# Designing a minibinder against a twin-arginine translocation signal domain-containing protein

The target is a twin-arginine translocation signal domain-containing protein, or possibly one domain of it.

Target sequence: MKRREFLKKASTVATIGGVVATAGCIGGGGGLEIQSHRASSGMFGGLEIVGTAKNTSSRTLSYAQVEAVFYDSRGTQLESGFDNINNLGAGRTWEFSIPYLGFDESRVHSYEVFAR

Starting minibinder: SNEEWKIIKKILVDIHRIIIKILEILAKEYRKKKSKKARKAANKLELYIEQLENDIEVLESTEPYDEEEVEAKIATAIDNLKIIIKAVIDLLAQ

Computed backbone of the complex, before any changes:
């Protein structure tokens, strides 16, 4: 029952936004590129955005962060969430998990994800 | 400068740690209530703690920087605090 209700709400959230990381300035001169993302059920039964991001630069990013902004069906911005990692090597791919930090998962209709 | 970064980093880490201590107390109080709503609140508070702990790890693991990297890291840490604090305030208003 609870998983089916979440999956129904996750299908409602299936509207997808993606953000390609800008080259160079964040994390010391290279770019973080988000390659995949999807809504998923988190370990505590909450909403999360899981995906992959690649360091497309030629140097290690001393830190990297991805962020998700969530919206209701009217386009009203809800809570945000983020995930980050240290020392992402050149050409390496990072599997990220961004939790929705709000208490009102049932309102979530869509999201955008981007690199900082 | 490098010395200014170290001071700002220490302040940001200390703020994260203070907030973590407050959230730990709140999570304990919510778990005592035994309702489904209170359990969800405690779970969210523990999630916020994990996010703040990860921020501390990121802040403490990167040295030294050029000025652009330092500015970006400071802005990111401040934004992460804002995101968490907003979520906590909204949770407490439930």

Nothing here was measured: every structure and every effect on binding is a model's prediction.

## Helix 2 and the target's strands

Versus the starting design, our initial template, the binder mutation E50L is predicted to bind about equally well. Neither glutamate nor leucine keeps a steady contact from this helix 2 position, so the added hydrophobic surface presumably goes unused. Binder T76 gains a hydrogen bond to target R116, with no evident benefit.

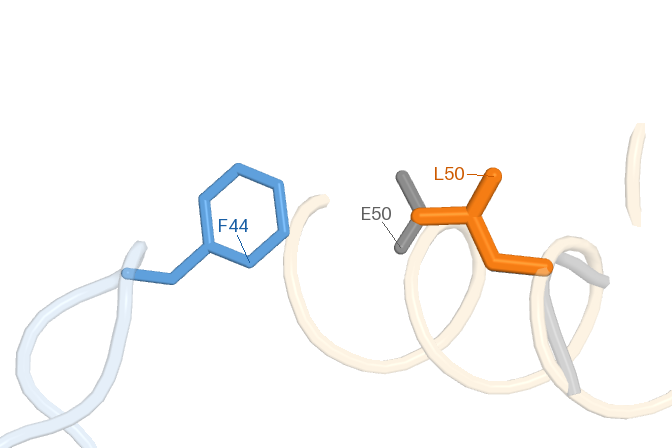
E50L near target F44, with the old side chain in gray, the new one in orange and target residues in blue. Each close-up shows one of several predicted models, with close polar atoms joined by dashes; the text counts only contacts that most of the models share.

The predicted effect of N54H+S61G on binding is positive. N54 hydrogen-bonds to target N84, whereas the larger histidine, which can both donate and accept hydrogen bonds, also reaches target D83 and the N84 backbone. S61 hydrogen-bonds to target N86, while glycine uses its backbone to bond with both N86 and N87.

Between them, binder V58 gains packing against target I85 and a backbone hydrogen bond to N86. The helix seems to fit the strand more closely, though neither mutation can be credited alone. This variant becomes the template.

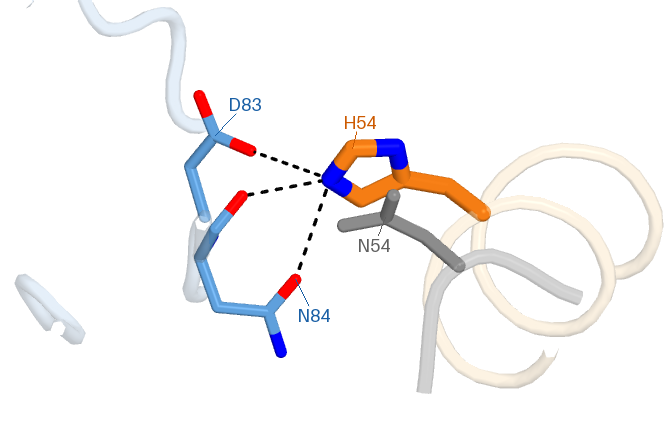
N54H with target D83 and N84.

Relative to the new template, V58M makes the modelled interaction weaker. Valine nestles against target Y63, N84 and I85 and bonds to N86 through its backbone, but methionine retains only Y63. Binder E57 picks up a backbone bond to N86, while H54 loses its bonds to D83 and the N84 backbone. The longer side chain probably disturbs a fit that suits compact valine, so V58 stays.

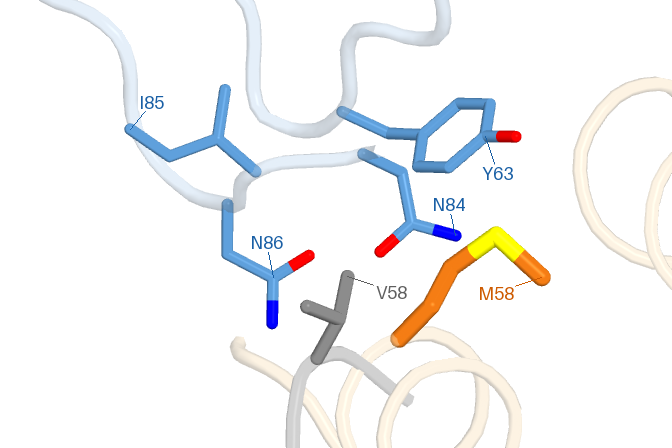
V58M with target Y63, N84, I85 and N86.

## Helix 3 and its charged neighbors

A75E is expected to bind about as well as the template. Alanine only grazes target R116, and so does glutamate. Opposite charges could pair here, but no salt bridge forms, and the template is unchanged.

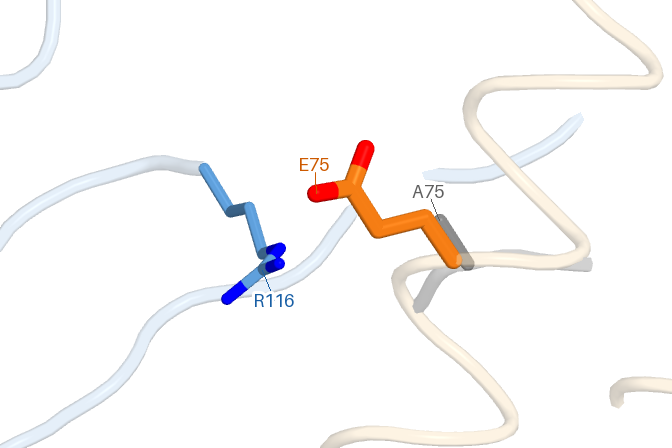
A75E beside target R116.

The computed effect of K86Q is neutral. Lysine forms a salt bridge with target E79, while glutamine finds no lasting partner. The bridge apparently contributes little, as is common for charge pairs exposed to water. The template keeps K86.

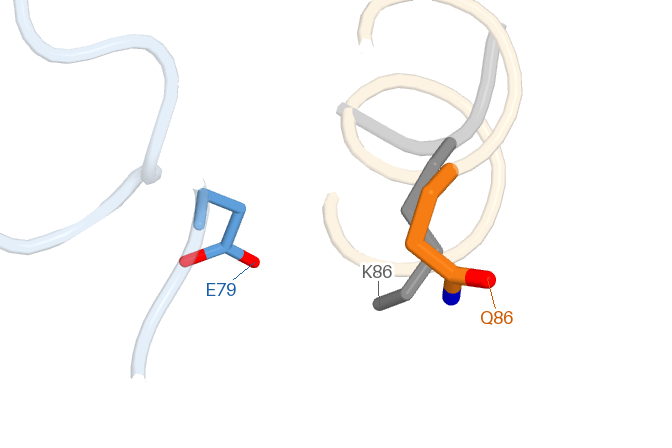
K86Q beside target E79.

T76S+I83E makes the predicted interaction weaker and is dropped. Serine preserves threonine's packing on target Y63. I83 lies against target S80 and F82, whereas glutamate keeps only F82 and brings its negative charge near target E67. Binder L47 also loses target L101, and D79 stops packing on R116. Repulsion and poorer hydrophobic packing at 83 are plausible causes, although T76S may contribute.

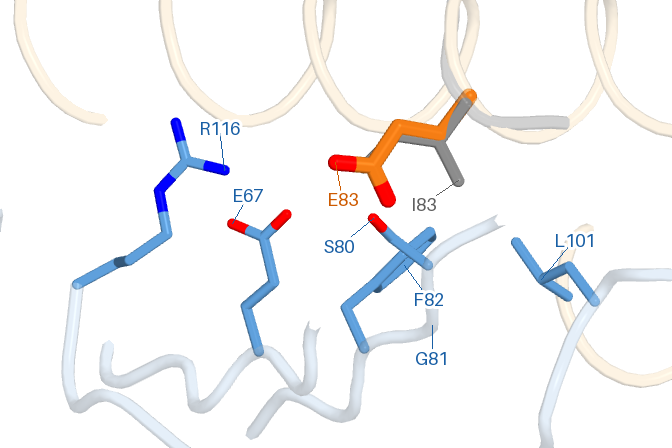
I83E among target E67, S80, G81, F82, L101 and R116.

## Around target Y63 and R116

Versus the template, K73S is predicted to bind equally well and is not adopted. Lysine packs on the ring of target Y63, which the short serine hardly reaches. Binder T62 now packs on that ring, perhaps compensating, while G61 loses its backbone bond to target N86.

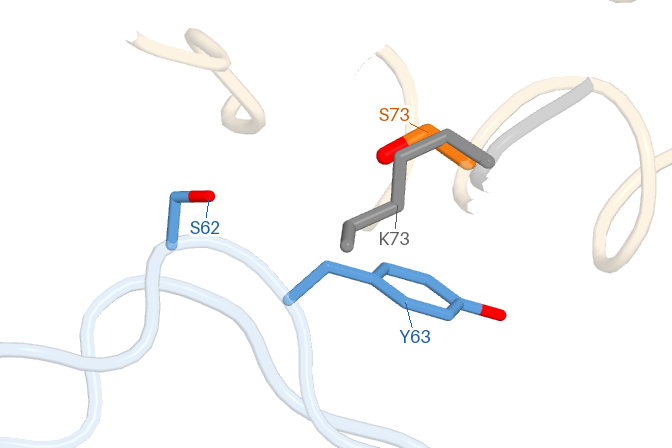
K73S with target S62 and Y63.

The modelled effect of K73R+L91F is also neutral. Arginine rests on target Y63 as lysine does, and phenylalanine takes over leucine's contact with target F103 near the end of helix 3. Binder T62 gains a hydrogen bond to target N86, but K37 and K40 lose contact with F103. The larger side chains offer no net gain, so the template stands.

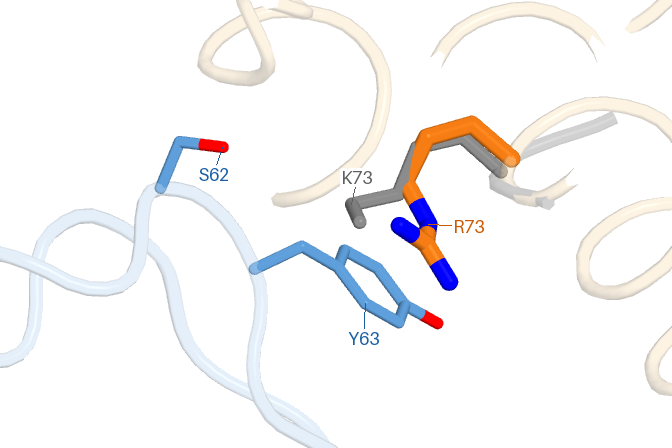
K73R with target S62 and Y63.

Relative to the template, D79G makes the predicted interaction far weaker. Aspartate packs against target R116 and forms a salt bridge with it, while glycine has no steady contact. Farther off, binder K37 loses target F103, and Q51 loses its bond to the backbone of target F82. Removing the side chain empties a contact site, and glycine's flexibility may also loosen helix 3. D79 is retained.

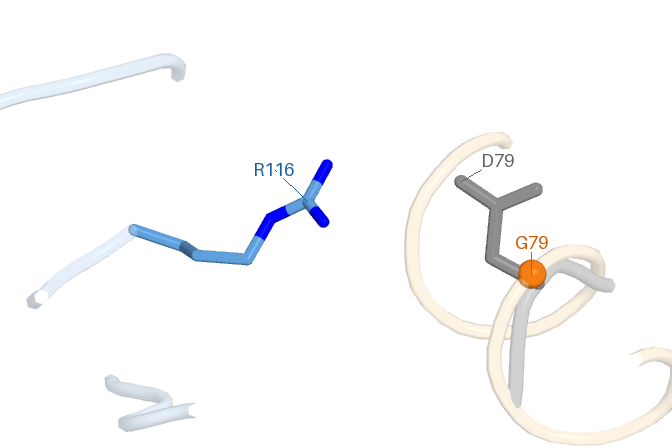
D79G beside target R116.

## The rim of the interface

N43S is expected to bind as well as the template. On helix 2, asparagine packs against target F44, which serine merely brushes. Binder E50 takes up packing on F44, suggesting that this contact is either replaceable or minor. The template keeps N43.

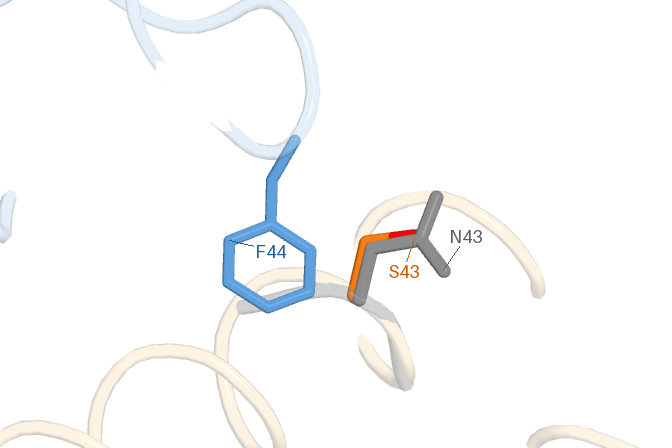
N43S beside target F44.

The computed effect of E63M+D90N is neutral, and neither mutation is kept. In the loop before helix 3, glutamate and methionine alike scarcely reach target S62. At 90, asparagine replaces a like-charge encounter with target E79 by a hydrogen bond. That looks favorable, but binder K86 loses its salt bridge to E79 and G61 its bond to target N86, which may cancel any gain.

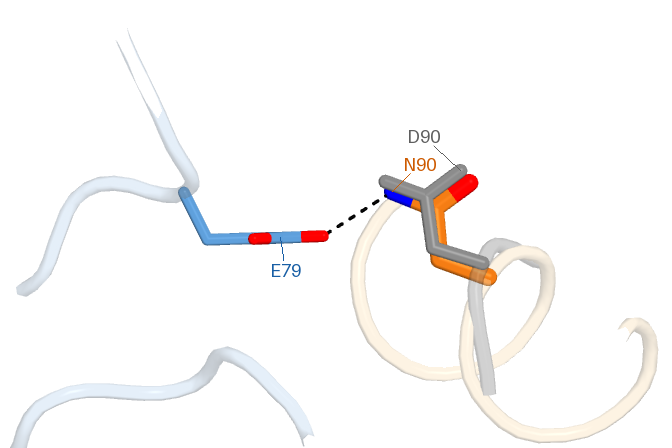
D90N beside target E79.

## Helix 3 along target F82 and L101

D79T+A87H makes the modelled interaction neither stronger nor weaker, leaving the template in place. Threonine gives up aspartate's contacts with target R116 and packs on F82. A87 touches target L101, whereas histidine hydrogen-bonds to E79 and packs against E79, G102 and F103. The binder shifts, with K37 and K40 losing their packing on F103.

The R116 salt bridge is therefore dispensable in this setting. Threonine may supply packing and backbone restraint that glycine cannot, or histidine may offset a loss.

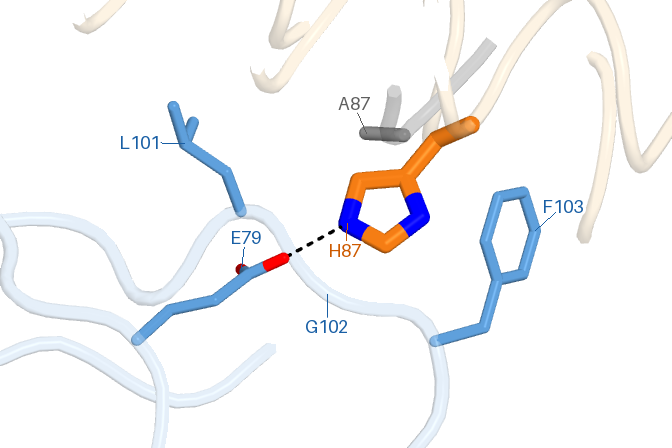
A87H with target E79, L101, G102 and F103, with the old binder laid onto the new pose.

Versus the template, N43I+I83Q is predicted to bind far worse and is discarded. Isoleucine at 43 packs on target F44 as asparagine does. Glutamine at 83 leaves target F82, packing instead on E79 and L101 and bonding to the S80 backbone. Binder K37, L47 and V58 lose packing on target F103, L101 and I85, respectively. A polar amide seems a poor substitute for isoleucine against an aromatic ring, though N43I may share responsibility.

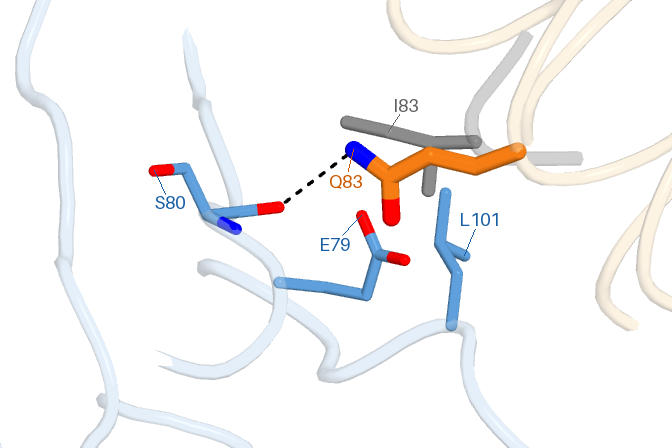
I83Q with target E79, S80 and L101, with the old binder laid onto the new pose.

The predicted effect of A75V+I83A is negative, so this pair is also dropped. Valine loses alanine's marginal contact with target R116. Alanine at 83 gives up target S80 and F82 and only skims L101. The binder repositions, and K37 and K40 come away from target F103. Every variant replacing I83 fares worse, suggesting a need for hydrophobic bulk, although each also carries another mutation.

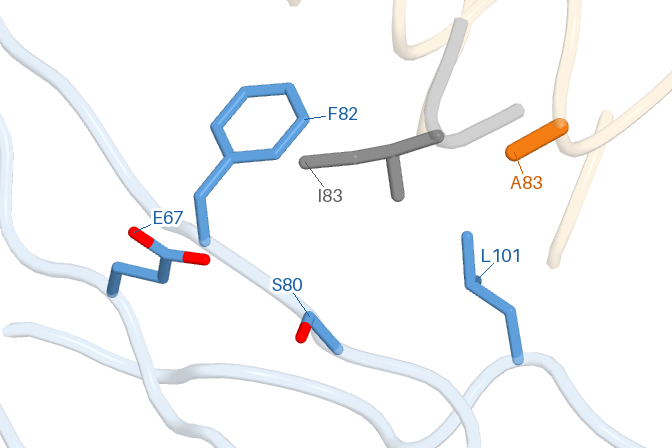
I83A with target E67, S80, F82 and L101.

## Helix 3 beside target Y63 and Q65

Relative to the template, N80K leaves the computed interaction about as strong and is not adopted. Asparagine hydrogen-bonds to target Y63 and Q65 and packs on F82, while lysine keeps only the packing. The binder settles differently: K37 and K40 lose target F103, but L47, Y48 and E69 gain packing on target F44, F103 and Y63, respectively. These gains may balance the losses.

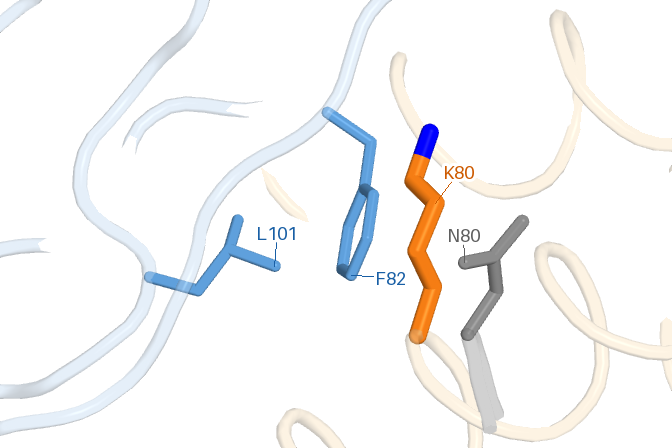
N80K with target F82 and L101, with the old binder laid onto the new pose.

Versus the template, K73V is predicted to bind better. Valine packs on target Y63 as lysine does, and binder T62 joins it there. Binder N43 loses target F44, while Q51 and G61 lose hydrogen bonds to target F82 and N86.

The contacts alone do not settle why this helps. One reading is that a compact hydrophobic side chain covers the ring while leaving room for T62: serine admits T62 but hardly reaches Y63, and arginine reaches Y63 without T62 packing there. K73V is carried forward.

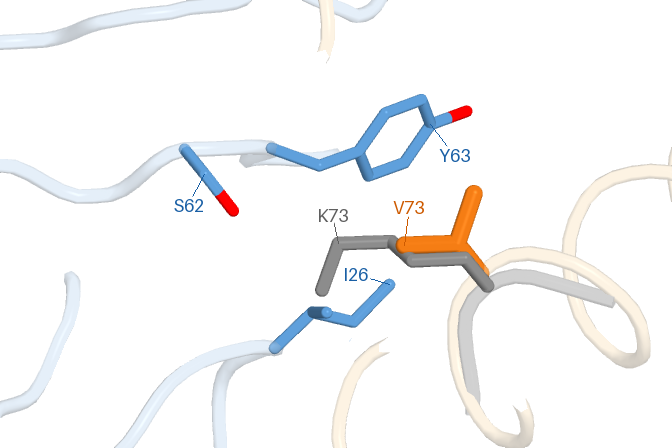
K73V with target I26, S62 and Y63.

## What the target wants

The best design carries N54H+S61G+K73V. It is predicted to bind far better than the starting design, with a confidently modelled interface.

Final sequence: SNEEWKIIKKILVDIHRIIIKILEILAKEYRKKKSKKARKAANKLELYIEQLEHDIEVLEGTEPYDEEEVEAVIATAIDNLKIIIKAVIDLLAQ

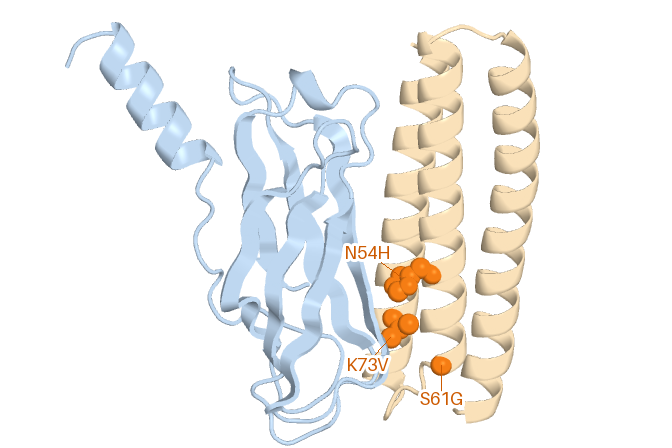
The final complex, with the target in pale blue, the binder in pale orange and the side chains that differ from the start as orange spheres.

The predictions favor close, hydrophobic coverage of the target's aromatic residues: valines at binder positions 58 and 73 against Y63, and isoleucine at 83 against F82. Along the target's D83–N87 strand, they favor histidine at 54 for hydrogen bonding, together with glycine at 61 for a close backbone approach. Position 79 appears to need a side chain, with aspartate pairing with target R116 and threonine tolerated alongside A87H.

Binder K40, K44, L47 and Y48 hold the target's P99–E105 stretch through packing, backbone hydrogen bonds and salt bridges, though no variant tests them directly. Positions 50, 63, 86 and 90 tolerate the substitutions tried, without benefit.

The predictions argue against long methionine at 58, glycine at 79, and an acidic, polar or very small residue at 83.